Q: The target is Holliday junction resolvase from the TACK group, possibly a single domain of it: MNRQYARGRAYEYKALIKLREEGWLAQRSAASHSPIDIFAGKGAQTVLIQIKSGKARVKEADRQVLREWAQAFNAKAEIWHFQKRKAISVELVFP

The starting nanobody, numbered sequentially along its chain, is: QVQLVESGGGLVQAGGSLRLSCAASGYTISTAIVGWFRQAPGKEREGVAAMDGGSGLALYADSVKGRFTISRDKGKNTVYLQMDSLKPEDTATYYCAASDRFLPPGEMEHWGQGTQVTVSS

Computed backbone of the complex, before any changes:
């Protein structure tokens, strides 16, 4: 298994644990190679999350897809940035 | 060859219910994003409900939340839309769509032919 792929999967799992501890019903997306990695719901709230590891930049095309899905289905869209030895950085994409 | 075939549309009185089905062939919905979209005459096509076919987590447009329910049967490779408390403004052609990745909602990879839902007052 590619090391970058395995690290990304580990961060997705960390995000799921954090979301579930905060009371969200959260799952990984089944779609591969997708800008939306995690769906989460809590009451009437829905958030679509892309997980990024390292210093990789998020393409504007991916941001647009995330934004369009969130807008179409009344959800928030966020990018969660994971880096070694750093706190998680959460970027709001929509609204 | 991928096919999505909608069924279950028709004419119904306001307050009534309909259940739409979308049978997929040549395509596995349990690893896909699936959804229902609708288009009324003179209006743009809009998303109604979508689902991650693997996890079953669903998304809904505000206009249908609480009244419509998307679901799937992985064994039958079929997606459903239960439509309750129908209103005249729900009148539209309903399309099933699927993609193995998130693309812009209007640019999903596969689309059905559409099924007409007409809600009379």
């Amino acid at each position: 298994m590619n090391r970058q792929y395995a690290r990304g999967r580990a961060y997705e799992y960390k995000a799921l644990i954090k979301l579930r501890e905060e009371g969200w019903l959260a799952q990984r997306s089944a779609a591969s190679h997708s800008p939306i990695d995690i769906f989460a719901g809590k009451g009437a709230q829905t958030v679509l999350i892309q997980i990024k590891s390292g210093k990789a930049r998020v393409k504007e095309a991916d941001r647009q897809v995330l934004r369009e899905w969130a807008q179409a289905f009344n959800a928030k869209a966020e990018i969660w940035h994971f880096q070694k030895r750093k706190a998680i950085s959460v970027e709001l994409v929509f609204p | 060859q991928v096919q999505l075939v909608e069924s279950g549309g028709g004419l119904v009185q306001a307050g009534g219910s309909l259940r739409l089905s979308c049978a997929a062939s040549g395509y596995t919905i349990s690893t896909a994003i699936v959804g229902w979209f609708r288009q009324a005459p003179g209006k743009e096509r809009e998303g109604v409900a979508a689902m991650d076919g693997g996890s079953g987590l669903a998304l809904y447009a505000d206009s249908v939340k609480g009244r419509f329910t998307i679901s799937r049967d992985k064994g039958k490779n079929t997606v459903y839309l239960q439509m309750d408390s129908l209103k005249p403004e729900d009148t539209a052609t309903y399309y099933c769509a699927a993609s193995d990745r998130f693309l812009p909602p209007g640019e999903m990879e596969h689309w059905g032919q559409g099924t007409q839902v007409t809600v009379s007052s």

A: Every structure and binding effect here comes from a prediction model's assessment of the interface, not from measurement.

Q: In the binder's CDR3, Phe102 rests against the target's Pro35, Ile36, Phe39 and Trp69. What does phenylalanine 102 to methionine do?

A: Predicted binding is improved, and this variant becomes the current lead. Met102 touches the target's Ser34, Pro35, Asp62 and Val65 and forms a backbone-to-backbone hydrogen bond with His33. A flexible side chain may let CDR3 settle closer to that target loop.

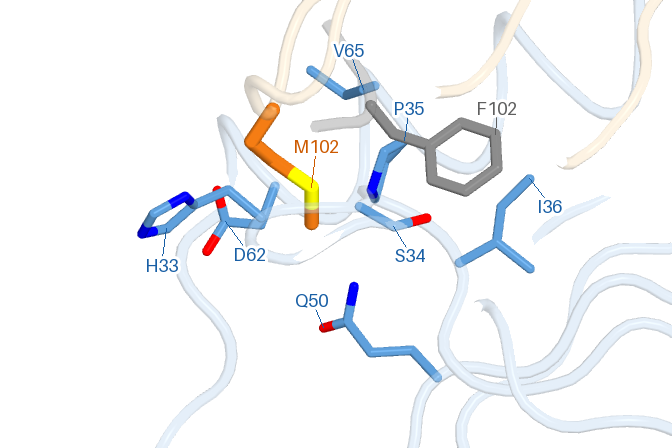
Phenylalanine 102 to methionine near the target's His33, Ser34, Pro35 and Val65, with the old side chain gray, the new one orange and target residues blue. Only one of the repeated predictions is pictured each time, with dashes for its possible hydrogen bonds; only those that persist from model to model count as bonds in the text.

Q: What about arginine 101 to tyrosine with proline 105 to leucine, both in CDR3? Arg101 grazes the target's His33 and Pro35, while Pro105 lies on Glu68 and Trp69.

A: The pair is inferior by the score. Tyr101 meets the target's His33 and Ser34, and Leu105 adds Phe73 and a backbone hydrogen bond to Glu68. However, the binder's Asp52 loses its hydrogen bond to the target's Ser29, so losses elsewhere may outweigh the local gains.

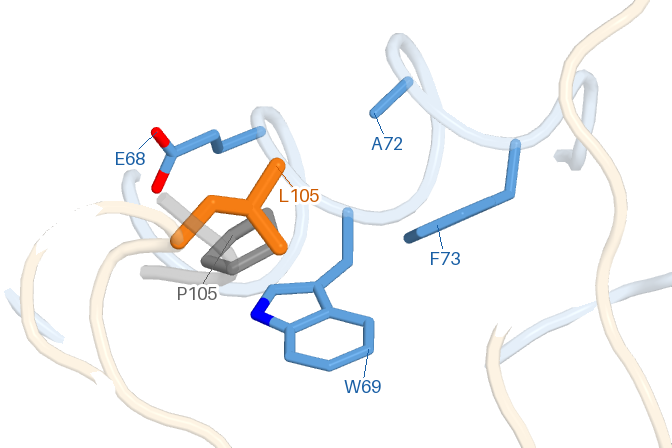
Proline 105 to leucine beside the target's Glu68, Trp69, Ala72 and Phe73.

Q: Ser55 in CDR2 only brushes the target's Gln27, Arg28 and Ala30. How does serine 55 to glutamate fare?

A: It is predicted to weaken binding greatly. Glu55 makes only glancing contact with the target's Gln27, and the contacts do not explain so large a drop.

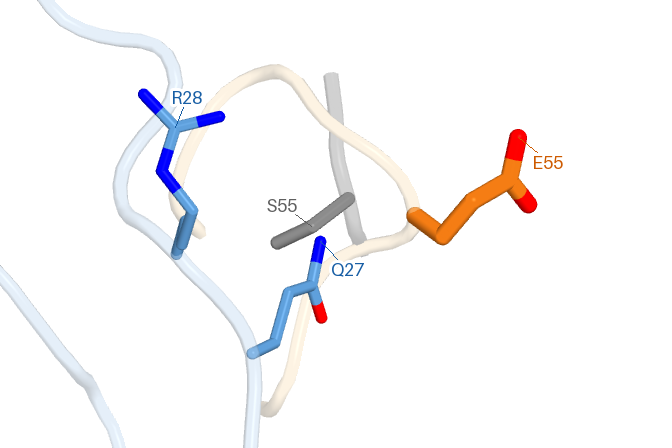
Serine 55 to glutamate near the target's Gln27 and Arg28.

Q: Suppose leucine 57 to isoleucine, in CDR2, accompanies methionine 102 to phenylalanine. Leu57 sits on the target's Gln27 and Phe39, and Met102 bonds to the backbone of His33.

A: Predicted binding is reduced. Ile57 keeps the same partners, while Phe102 returns to the target's Ile36, Phe39 and Trp69 and gives up the His33 bond. That fits the earlier preference for methionine, although isoleucine may contribute.

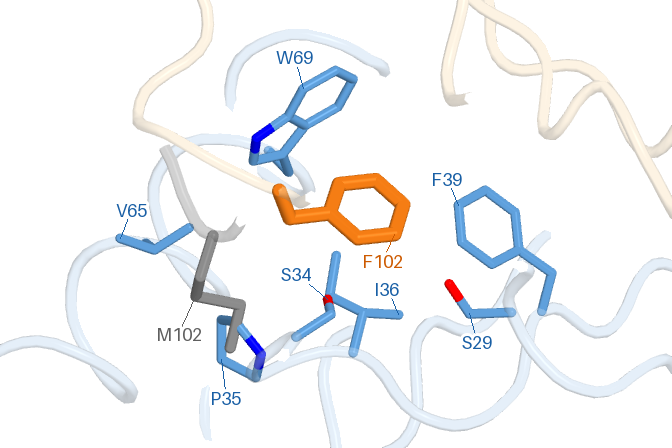
Methionine 102 to phenylalanine, with the old binder laid onto the new pose, near the target's Pro35, Ile36, Phe39 and Trp69.

Q: And alanine 32 to serine in CDR1 with glycine 54 to aspartate in CDR2? The old residues skim the target's Ala31 and Ala30, respectively.

A: This variant is less likely to bind, by the model. Both new residues hardly reach the target's Ala30, and the binder's Asp52 loses its Ser29 hydrogen bond and Phe39 contact. The added polar groups may unsettle their neighbor while gaining no partner.

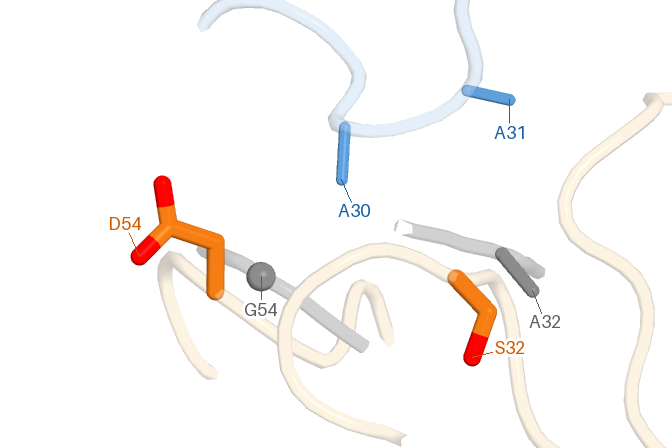
Alanine 32 to serine and glycine 54 to aspartate beside the target's Ala30 and Ala31.

Q: In CDR2, Leu57 touches the target's Gln27 and Phe39, and Leu59 touches Phe39, Leu48 and Phe73. What follows from leucine 57 to alanine plus leucine 59 to phenylalanine?

A: Predicted binding falls sharply. Ala57 retains its partners, and Phe59 adds the target's Ile36, Thr46 and Trp69. A longer contact list need not mean a better fit: alanine may cover too little surface, or the ring may crowd the site.

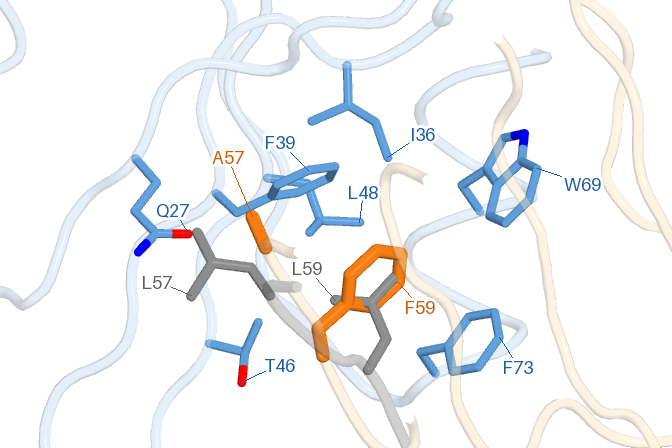
Leucine 59 to phenylalanine and leucine 57 to alanine among the target's Gln27, Phe39, Leu48, Trp69 and Phe73.

Q: What happens with leucine 57 to phenylalanine and leucine 103 to glycine? Leu57 lies on the target's Gln27 and Phe39, and Leu103 in CDR3 hydrogen-bonds to Trp69 through its backbone.

A: The variant is far superior by the score and becomes the current lead. Phe57 spreads across the target's Leu25, Phe39, Ala40, Gly41 and Thr46, while Gly103 keeps the Trp69 bond, which needs no side chain. A flat ring plausibly suits this largely nonpolar strand surface, but the two mutations cannot be credited separately.

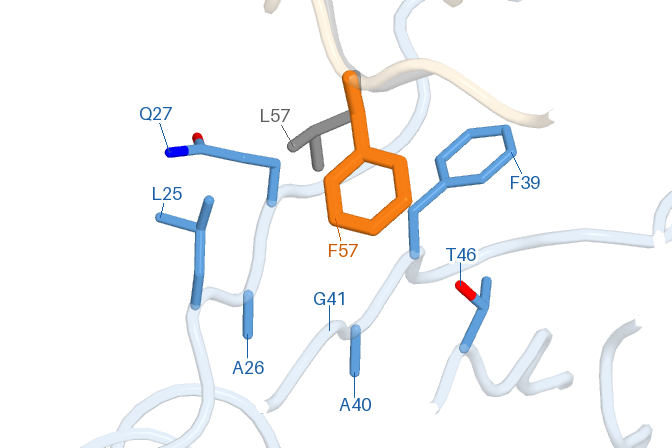
Leucine 57 to phenylalanine against the target's Leu25, Phe39, Ala40, Gly41 and Thr46.

Q: Consider serine 30 to alanine, aspartate 52 to glycine, glycine 103 to leucine and proline 104 to asparagine. Ser30 in CDR1 grazes the target's Ala30. Asp52 in CDR2 contacts Ser29 and Phe39 and bonds to the Ala30 backbone. In CDR3, Gly103 bonds to Trp69, and Pro104 touches Val65 and Glu68.

A: Together they are predicted to weaken binding considerably. Position 30 has no stable contact, Gly52 loses the hydrogen bond, and Asn104 leaves the target's Val65, though Leu103 still bonds to Trp69. Removing the aspartate's polar anchor is one likely cost.

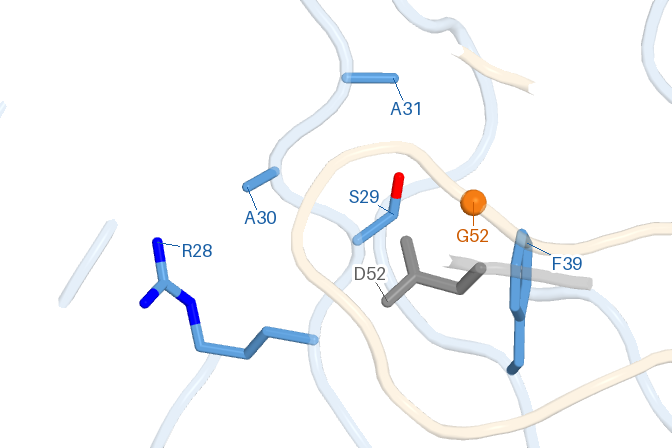
Aspartate 52 to glycine near the target's Ser29, Ala30 and Phe39.

Q: What of aspartate 52 to asparagine, phenylalanine 57 to leucine, aspartate 100 to glutamate and arginine 101 to lysine? Asp52 bonds to the target's Ala30, Phe57 covers the strands around Phe39, and in CDR3 Asp100 shares a backbone hydrogen bond with His33, which Arg101 also touches.

A: Predicted binding is greatly reduced. Asn52 bonds to the target's Arg28 backbone instead, Leu57 loses Gly41 and Thr46, and Glu100 and Lys101 let go of His33. These conservative swaps seem to add up to a looser fit.

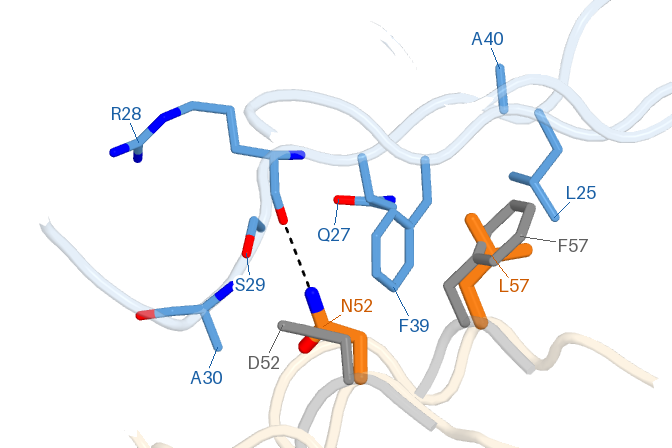
Phenylalanine 57 to leucine and aspartate 52 to asparagine near the target's Leu25, Arg28, Ala30 and Phe39.

Q: Another variant combines threonine 31 to methionine, isoleucine 33 to leucine, glycine 54 to serine and proline 105 to tyrosine. In CDR1, Ile33 contacts the target's Ala31, Phe39 and Trp69. Thr31 and Gly54 brush Ala30, and Pro105 lies on Glu68 and Trp69. How does it compare?

A: It is inferior to the current lead by the score. Met31 and Ser54 stay peripheral, and Leu33 keeps only the target's Trp69. Tyr105 bonds to Glu68 through its backbone but trades Trp69 for Ala72. Thinner nonpolar packing may be responsible.

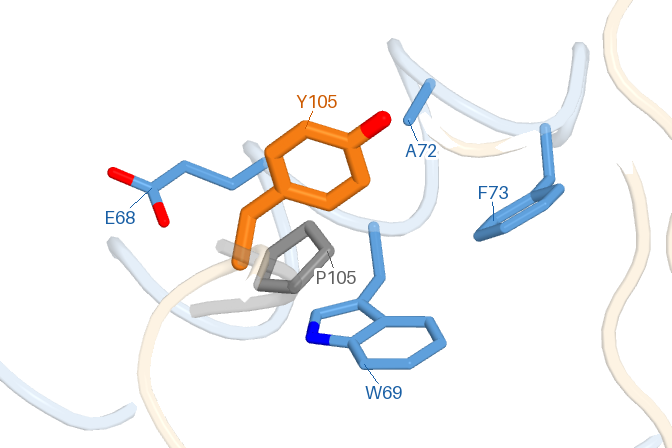
Proline 105 to tyrosine beside the target's Glu68, Trp69, Ala72 and Phe73.

Q: And serine 55 to glutamate, phenylalanine 57 to serine, leucine 59 to proline and proline 104 to isoleucine? Ser55 touches the target's Gln27, Phe57 and Leu59 cover the patch around Phe39, and Pro104 meets Val65 and Glu68.

A: This variant is much less likely to bind, by the model, which cannot place it reliably, so new contacts are unknown. Serine and proline probably strip nonpolar cover from CDR2, proline may distort its strand, and Glu55 was already unfavorable alone.

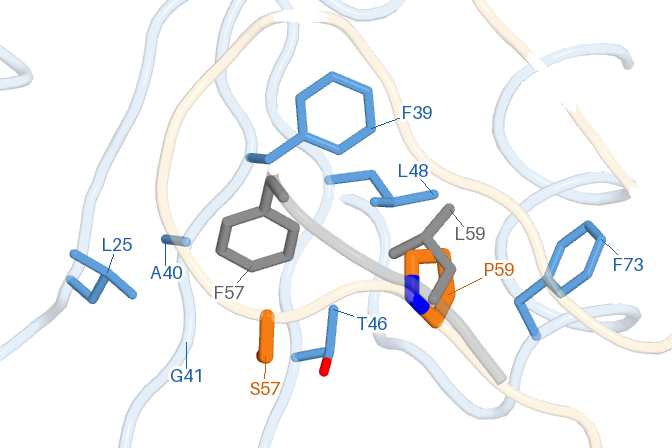
Phenylalanine 57 to serine and leucine 59 to proline, laid onto the earlier design's pose, near the target's Leu25, Phe39, Leu48 and Phe73.

Q: In CDR2, Ala50 touches the target's Phe73, and Gly54 skims Ala30. What do alanine 50 to phenylalanine and glycine 54 to isoleucine bring?

A: They bring a large reduction in predicted binding. Phe50 reaches the target's Phe39, Trp69 and Phe73, and Ile54 rests on Ala30. Yet the binder's Ile33 loses Trp69, and CDR3 loses its backbone bonds to His33, suggesting that the extra bulk displaces neighbors.

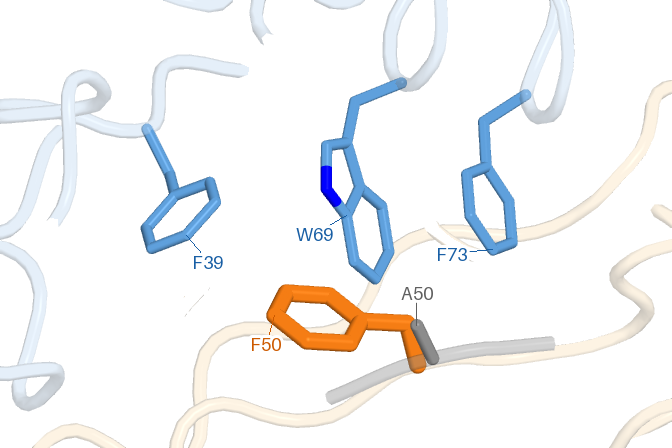
Alanine 50 to phenylalanine among the target's Phe39, Trp69 and Phe73.

Q: How about threonine 31 to aspartate, serine 55 to aspartate, phenylalanine 57 to leucine and arginine 101 to glutamate? The old residues lie, in order, by the target's Ala30 and Ala31, on Gln27, across the Phe39 patch and on His33.

A: The set is far inferior by the score, and no dependable binding arrangement emerges. The loss of the ring or the added negative charge could be responsible, the latter echoing Glu55.

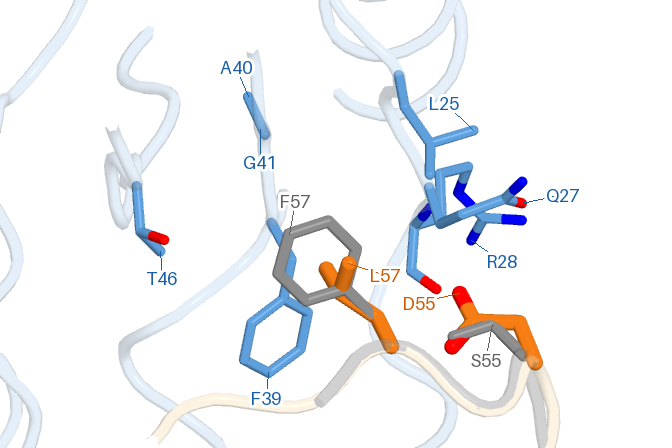
Phenylalanine 57 to leucine and serine 55 to aspartate, laid onto the earlier design's pose, near the target's Leu25, Gln27, Arg28 and Phe39.

Q: Thr31 lightly touches the target's Ala30 and Ala31. What does threonine 31 to isoleucine do alone?

A: Predicted binding is essentially unchanged, so the current lead stays. Ile31 makes the same faint contacts, probably too near the edge to matter.

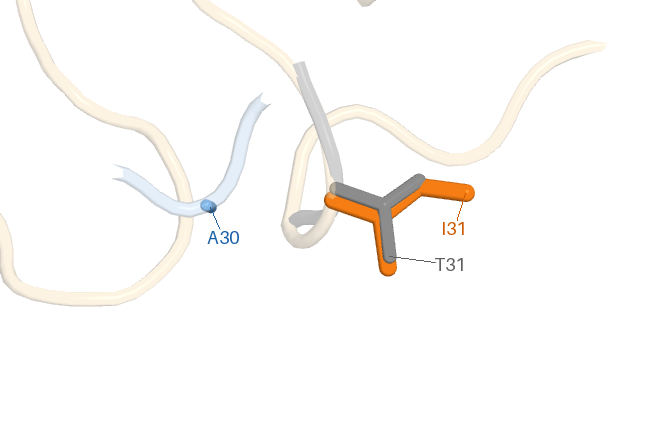
Threonine 31 to isoleucine beside the target's Ala30.

Q: And aspartate 100 to phenylalanine, where Asp100 has a backbone hydrogen bond with the target's His33?

A: It is about level by the score and is not kept. The bond disappears, but Phe100 touches the target's Ser32, and the binder's Met102 gains Ala31 and Ile36. New packing may offset the lost bond.

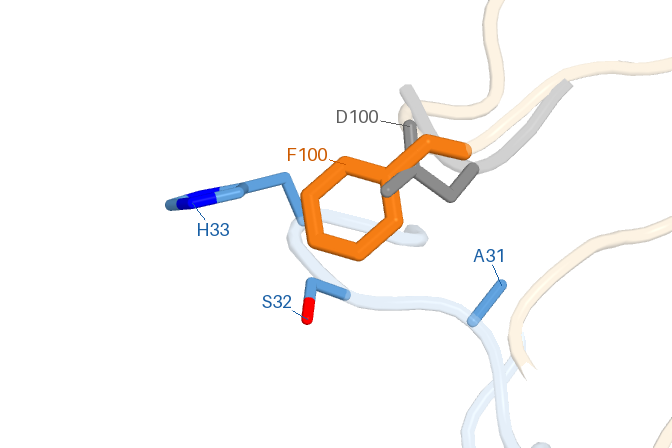
Aspartate 100 to phenylalanine near the target's Ala31, Ser32 and His33.

Q: What if valine 34 to methionine joins aspartate 100 to phenylalanine, arginine 101 to tyrosine and proline 105 to leucine? Val34 in CDR1 has no lasting target contact, Asp100 and Arg101 engage the target's His33, and Pro105 lies on Glu68 and Trp69.

A: The combination is predicted to strengthen binding and becomes the current lead. Met34 stays off the target, and Phe100 only grazes it. Tyr101 lies along the target's His33, Ser34 and Pro35, Leu105 adds Phe73 and a backbone bond to Glu68, and Met102 now bonds to Ser34 instead of His33. Tyr101 and Leu105 were unfavorable as a pair earlier, so their value seems to depend on the surrounding mutations.

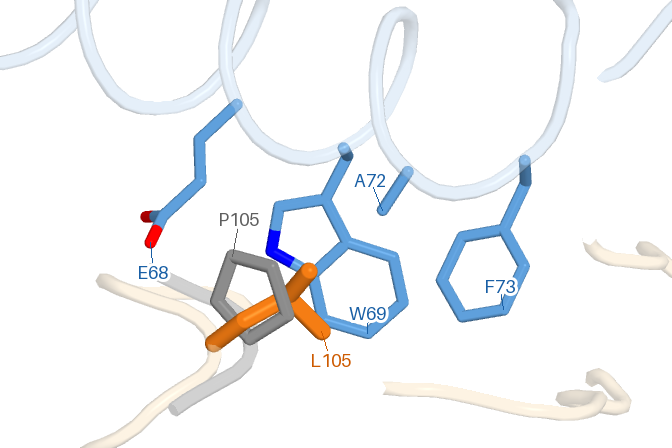
Proline 105 to leucine against the target's Glu68, Trp69, Ala72 and Phe73.

Q: What comes of isoleucine 33 to glycine with aspartate 52 to glutamate? Ile33 contacts the target's Ala31, Phe39 and Trp69, and Asp52 bonds to the Ala30 backbone.

A: Predicted binding drops steeply. Glu52 preserves that bond, but Gly33 loses hold of the target, and Tyr101 slips off Ser34 and Pro35. A gap left by isoleucine is a likely cause, though the longer glutamate may also matter.

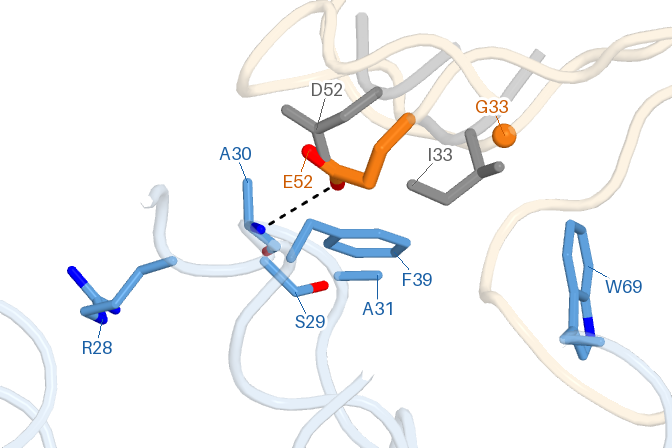
Aspartate 52 to glutamate and isoleucine 33 to glycine near the target's Ala30, Ala31, Phe39 and Trp69.

Q: Which design is best overall?

A: The current lead, which carries Met34, Phe57, Phe100, Tyr101, Met102, Gly103 and Leu105. It is far superior to the start by the score, with a confidently predicted interface: QVQLVESGGGLVQAGGSLRLSCAASGYTISTAIMGWFRQAPGKEREGVAAMDGGSGFALYADSVKGRFTISRDKGKNTVYLQMDSLKPEDTATYYCAASFYMGPLGEMEHWGQGTQVTVSS

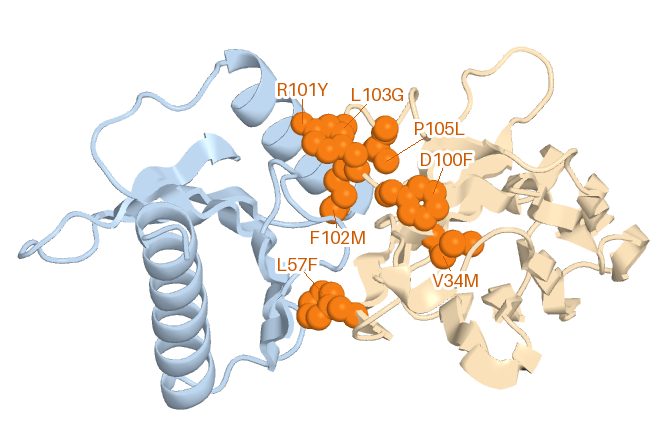
The final complex, with the target pale blue, the binder pale orange and side chains that differ from the start as orange spheres.

Q: What does this target want from a binder?

A: The predictions favor well-fitted nonpolar cover of the target's Phe39, Trp69 and Phe73. On the binder, that means branched side chains at 33 and 59, a small one at 50, an aromatic ring at 57 and flexible methionine at 102. Tyr101 along the target's His33 loop and Leu105 on its helix are favored only in context, beside Gly103 and Pro104.

The favored polar anchors are Asp52 to the target's Ala30 backbone, CDR3 backbone bonds to Ser34, Glu68 and Trp69, and the unvaried framework residues Asp62 and Lys65, which bond to the target's Asn74 and Ala44. Positions 31 and 100 tolerate the nonpolar swaps tried alone.

The predictions argue against glutamate at 55 and, less certainly because the mutations came in groups, against shrinking 33 or 57, replacing Asp52, or adding bulk at 50 and 54.